# Nanobody design against a Bacillus YokE-like PH domain

The target is a YokE-like PH domain-containing protein from Bacillus.

Target sequence: MNTLLTEAKHMLHYDEIIISSIKCSLETFQYRGAARPGVLILTNQKLFFYGPNMLGKAMFEEYSYHEISTIKEQKNLFGTKISILYGTEWVKFKYIQSSNPEAFVEKVREKILLSK

Starting nanobody, numbered sequentially rather than by an antibody scheme: EVQLVESGGGLVQPGGSLRLSCAASGFTVSIYPMAWFRQAPGKEREGVSGIFTGFGVTYYADSVKGRFTISSDNAKNTVYLQMNSLRPEDTAVYYCARGRSFDPDDRSPSRYNYWGKGTLVTVSS

The two are predicted to dock like this:
């Protein structure tokens, strides 16, 4: 069982349903550009990232659909990266563990469009 | 619409107590990081205490540990800050905030995207 997904259910409203999820790493810039492993989750109400609660360290970050301007997928020789423009900031996800990240991205685009 | 409404501020003598309330609507408090911040005149807004029921986490600024207690009532969708043994340096506008993110190593105001209008606490003889 995916323990991350089970823990992430604590971040759902009663009527909130997970549509899709991908394991990935959130790129951070606090020190040396470290990336935090976790899961990016698409629901009927929000897009959010949840990192594991190991050693007392857990993280959560919400990306409300109406504040996302665009989502991009970029493939190159070094792998796949997903980026969202959230407000005025680019938020980047790397080390994507999905055989079809394009399907996830298109589902997010649909939610963004419906939020406008 | 997300709304946060603080109440319970007022004038109190040193050593006194106050209980602040933050009534939330438009979301469920137990699934988001919630925090109290305060801002004294001429100072930066600073974190006082936070609660994140989903992770079973509470935290307190060193200056208030042992005197302040954060709690929530999920049935009333309300977060509380019980402030005991109040000191003049606790005088500030206190703000309730909902976080868009949580990182145990970063408790700054930039992690919070919804804010109440604040409630004034004055500790003076």

All structures here are predicted, and each replacement's effect is inferred from a computed score rather than measured.

## The binder loops around target F60 and E62

Step 1, F27W+Y32T, is predicted to weaken binding relative to the starting design. In CDR1, F27 only grazes target H13, while Y32 rests against target F60 and E62 and hydrogen-bonds to the latter. Threonine probably cannot reach as far, but the variant has no reliable pose to confirm this.

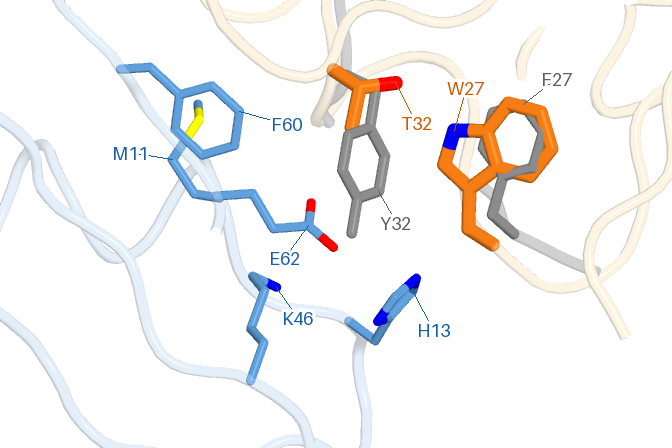
Y32T and F27W near target H13, F60 and E62, with old side chains gray, new ones orange and target residues blue. Only one of the repeated predictions is pictured each time, with dashes for its possible hydrogen bonds; the text follows the consensus of the predictions, so the two can differ.

In step 2, I31Y+P33S, predicted affinity is much lower. Binder I31 lies against target M11, L12 and H13, and binder P33 against target F60. A bulky ring and a small polar group may fit these spots poorly, though their placement is uncertain.

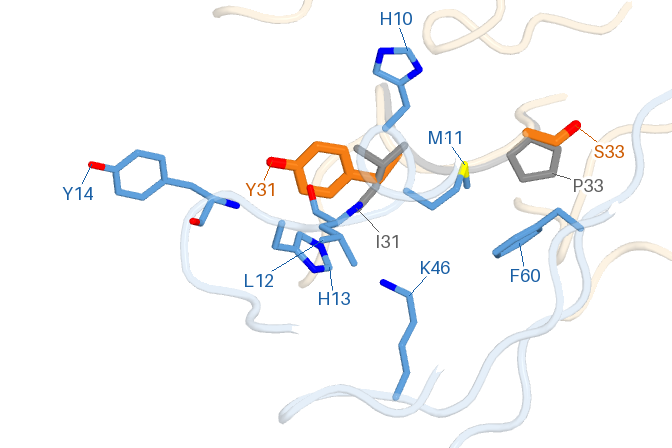
I31Y and P33S overlaid on the earlier pose, near target M11, L12, H13 and F60.

Step 3, Y32I+S101N, is predicted to destabilize the complex greatly. Isoleucine lacks the ring and hydroxyl of binder Y32, and the second replacement alters a CDR3 serine that touches target E61. The new contacts cannot be modelled with confidence.

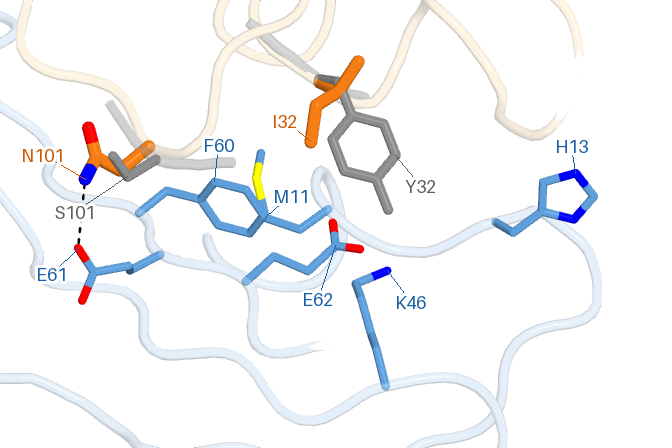
Y32I and S101N beside target F60, E61 and E62.

Step 4, P33D+F102M, is far inferior by the score and yields no dependable pose. Binder F102 makes a backbone-to-backbone hydrogen bond with target F60, which methionine could in principle keep. A charge in place of the proline beside that target ring is the likelier problem.

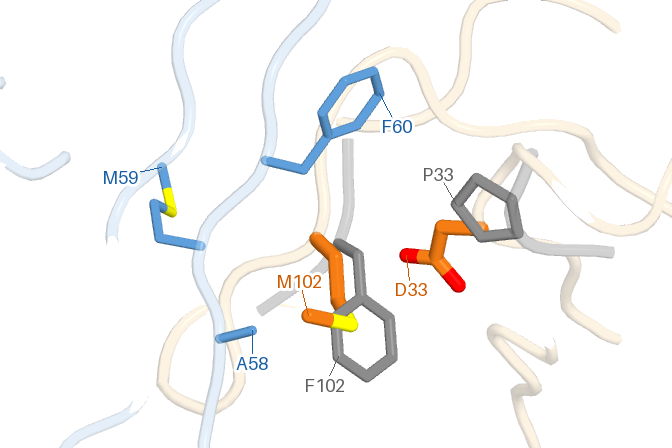
F102M and P33D with target A58, M59 and F60.

Step 5, P33V+R111L, is predicted to diminish binding sharply. Valine stays nonpolar but lacks proline's backbone constraint, and leucine removes a positive charge that skims target E61. Without a trustworthy pose, either could be responsible.

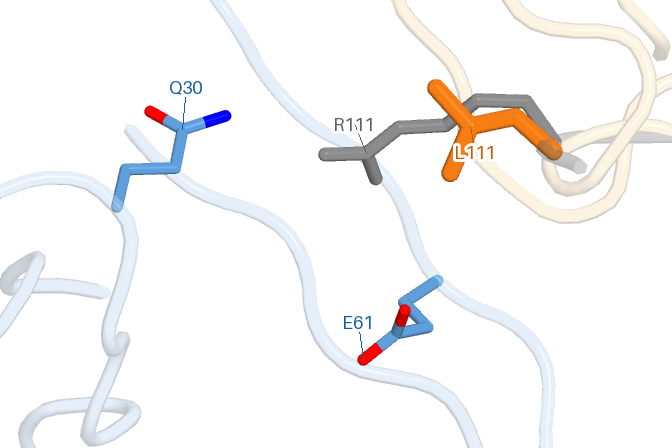
R111L overlaid on the earlier pose, near target Q30 and E61.

With F52I+D103T in step 6, predicted affinity is far lower. F52 in CDR2 sits against target M11 and F60, while binder D103 has no persistent partner. The variant cannot be placed reliably, so the cause stays open.

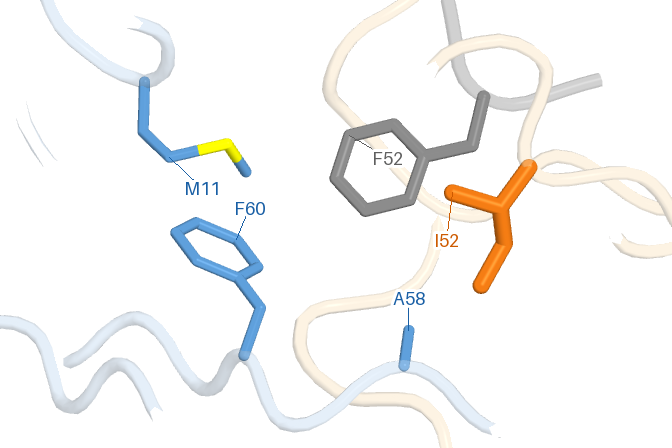
F52I among target M11, A58 and F60.

Step 7, G54K+F102V, is inferior by the score. Binder G54 only brushes target H10, and binder F102 bonds to the target through its backbone. Altered loop shapes are a possible cause, but the uncertain pose offers no evidence.

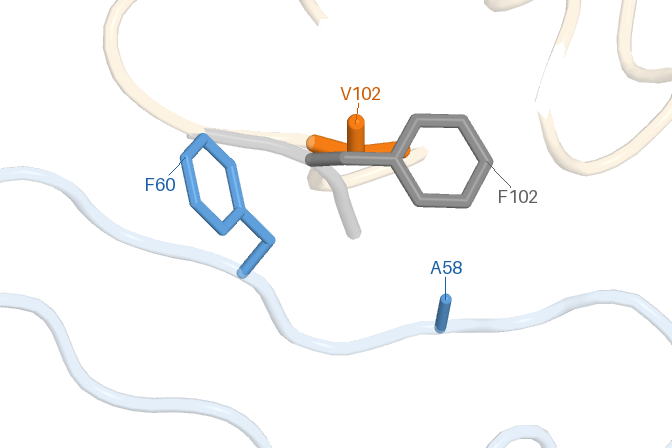
F102V next to target A58 and F60.

Step 8, Y32F+R100Y, is predicted to weaken binding severely. Phenylalanine cannot make the hydroxyl bond to target E62. Binder R100 pairs its backbone with that same glutamate, and tyrosine removes its charge. Both losses may matter, although the new arrangement is unresolved.

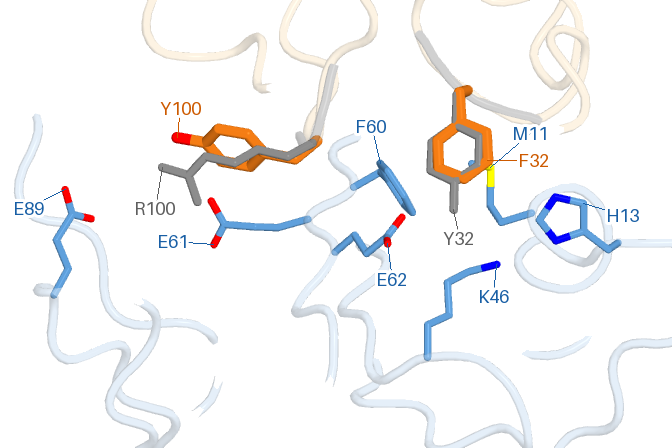
R100Y and Y32F overlaid on the earlier pose, near target F60, E61 and E62.

Step 9, P33A+R100I, is predicted to destabilize the complex markedly, again with no credible pose. It trims the side chain resting on target F60 and removes a positive charge near target E62. Every pair that replaces binder P33 has fared badly, though none tests it alone. The starting design remains the current lead.

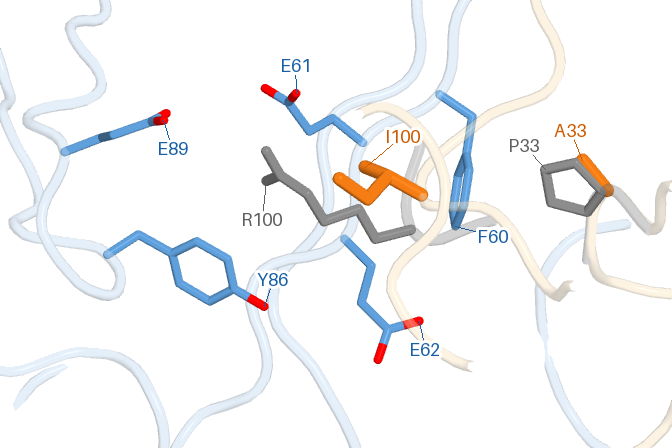
R100I and P33A overlaid on the earlier pose, near target F60, E61 and E62.

## CDR3 and the target's acidic strands

Step 10, R98Y+S101R, is predicted to strengthen binding and becomes the current lead. Binder R98 gives up a salt bridge to target E62, and the tyrosine finds no lasting contact. However, where binder S101 merely touched target E61, arginine keeps that contact and forms salt bridges to target E61 and E89. Binder R100 and D103 also settle against target E62 and M59, respectively, while binder I31 loses target L12. The long, positive side chain plausibly outweighs the lost bridge, though the two replacements are not separated.

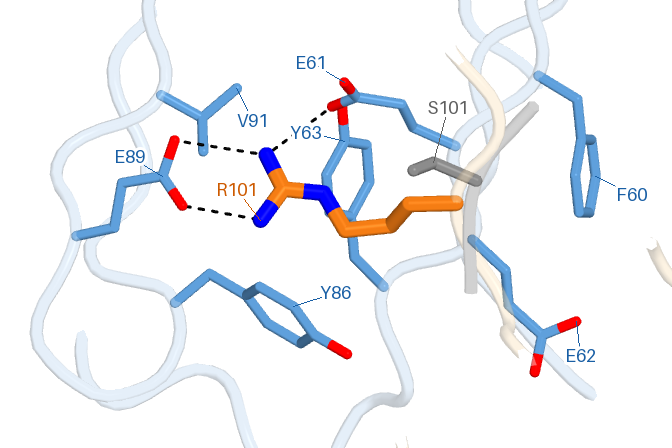
S101R with target E61, E89 and their neighbors.

## CDR2 and the patch at target M11, Y50 and A58

In step 11, T53I+F55L, predicted affinity is higher, and both replacements are carried forward. Binder position 53 makes no consistent contact before or after. Binder L55 retains the phenylalanine's contacts with target M11 and Y50 and adds target A58. Elsewhere, binder I31 regains target L12, and binder D105 leans on target K57. Branched leucine may fit this nonpolar patch better than a flat ring, while isoleucine could act indirectly on the loop.

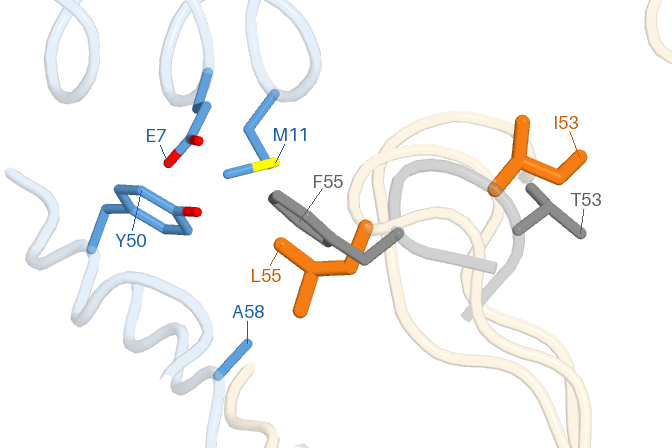
F55L and T53I near target M11, Y50 and A58.

## CDR3's polar contacts and the neighboring loops

Step 12, S30T+D103Q, is predicted to boost binding, and the pair joins the current lead. Binder T30 just reaches target H10, where serine had no steady contact. At binder position 103, glutamine stays against target M59 but exchanges the aspartate's salt bridge to target R36 for a hydrogen bond to target E61. A neutral amide can donate that bond and may suit the acidic surroundings better. Binder F102 gains contact with target A58, while binder D105 loses its packing against target K57.

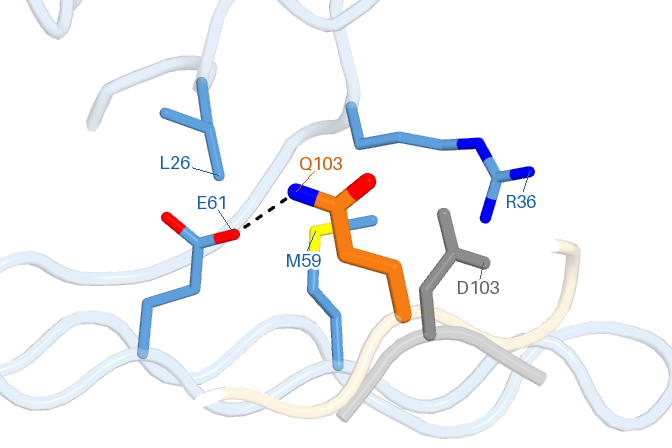
D103Q with target L26, R36, M59 and E61.

Step 13, R100Q+D105E, is predicted to diminish binding and is set aside. Binder Q100 keeps the backbone pairing with target E62 and adds a hydrogen bond to it, but loses arginine's hydrogen bond to target S64 and salt bridge to target E67. Binder D105 bridges target R36 and K57, whereas glutamate holds only R36. Binder L55 gains target M59 as binder F102 loses target A58. The lost charge pairs are a plausible cause.

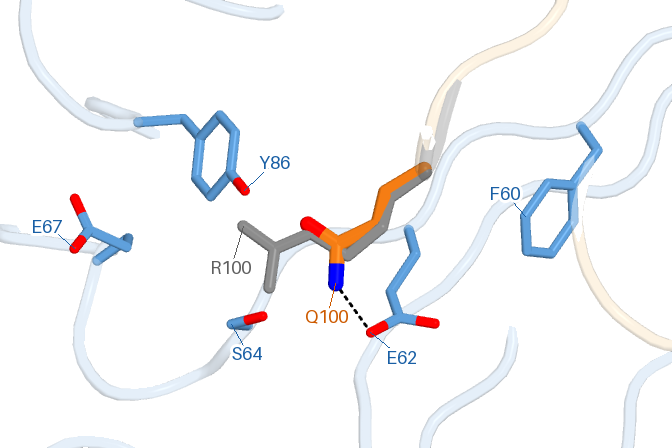
R100Q beside target E62, S64 and E67.

Step 14, L55F+R101S, is far inferior to the current lead by the score. The restored phenylalanine touches target M11 and Y50 but misses A58. Serine still meets target E61 but cannot form the salt bridges to it and to target E89. The bridges from binder R100 to target E67 and binder D105 to target R36 also vanish, suggesting that binder R101 helps seat the whole loop.

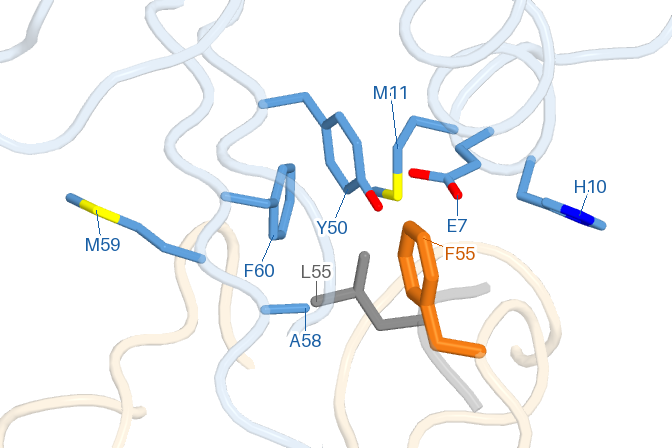
L55F among target M11, Y50, A58 and F60.

Step 15, F52A+D105A, leaves predicted affinity about the same, so the current lead stands. Binder A52 no longer reaches target M11 and F60, and binder A105 trades the salt bridges to target R36 and K57 for a backbone hydrogen bond to target Q30. Binder L55 may compensate, adding contacts with target M59 and F60 and a backbone hydrogen bond to target N53. The ring at binder position 52 thus seems dispensable here, so its loss may not explain step 6.

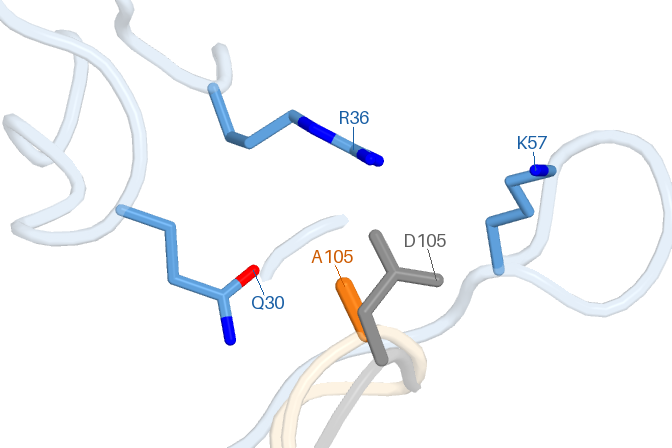
D105A with target Q30, R36 and K57.

For step 16, L55F+Q103D, predicted affinity is much lower, and neither replacement is kept. Binder F55 again misses target A58, despite gaining a backbone hydrogen bond to target N53. Binder D103 stays on target M59 but loses the hydrogen bond to target E61, which its charge may repel. Retaining binder R101 is not enough to offset the pair.

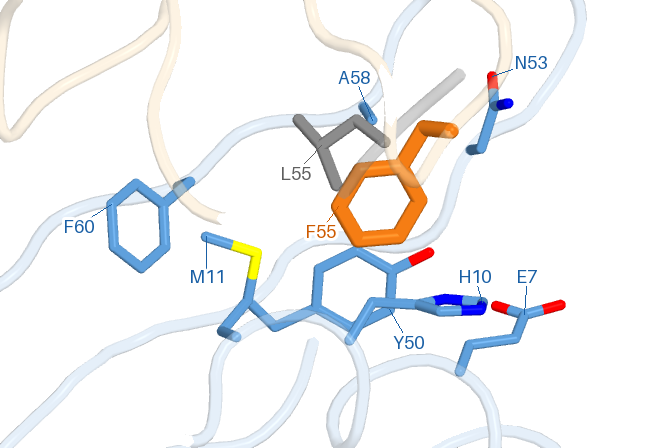
L55F near target M11, Y50, N53 and A58.

Step 17, R101S+Q103D, is predicted to weaken binding greatly. Serine forfeits the salt bridges to target E61 and E89, and aspartate leaves target M59 and E61 to touch and hydrogen-bond with target N53. As in step 14, the flanking bridges to target E67 and R36 disappear, and binder F102 also loses target A58. This again suggests that the CDR3 contacts depend on one another.

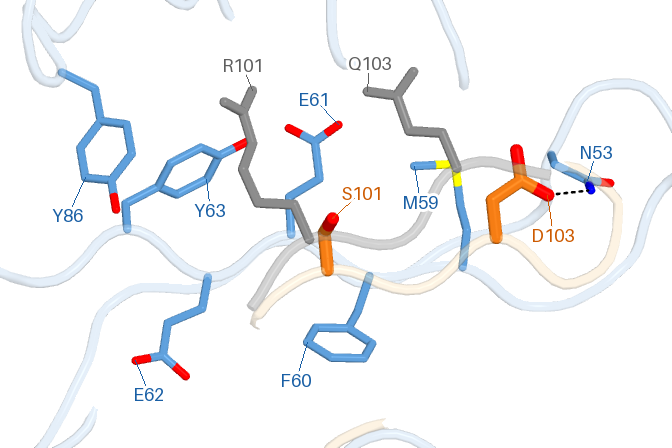
R101S and Q103D with target N53, M59 and E61.

## The whole interface

The best design comes from step 12 and carries S30T+T53I+F55L+R98Y+S101R+D103Q. It is far superior to the start by the score, and its interface is predicted with moderate confidence.

Final sequence: EVQLVESGGGLVQPGGSLRLSCAASGFTVTIYPMAWFRQAPGKEREGVSGIFIGLGVTYYADSVKGRFTISSDNAKNTVYLQMNSLRPEDTAVYYCAYGRRFQPDDRSPSRYNYWGKGTLVTVSS

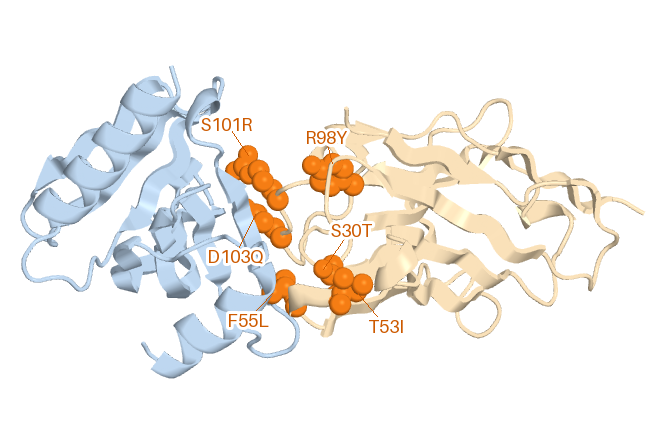
The final complex, with the target pale blue, the binder pale orange and side chains that differ from the start as orange spheres.

The predictions favor a CDR3 that pairs its backbone, at positions 100 and 102, with the target strand at E62 and F60, and that offers positive or hydrogen-bond-donating side chains to the nearby glutamates. Binder R100 reaches target S64 and E67, binder R101 spans target E61 and E89, and binder Q103 and R111 also engage target E61.

On the nonpolar side, they favor binder L55 against target M11, Y50 and A58, binder I31 against target M11 to H13, and binder Y32 and P33 against target F60, with the tyrosine also bonding to target E62. Binder F52 and D105 look less essential, since they tolerate alanine together.

Because all replacements come in pairs, each single preference is an inference. With that limit, the predictions argue against disturbing binder positions 31 to 33, removing the charge at 100 or 101, or returning to phenylalanine at 55 or aspartate at 103.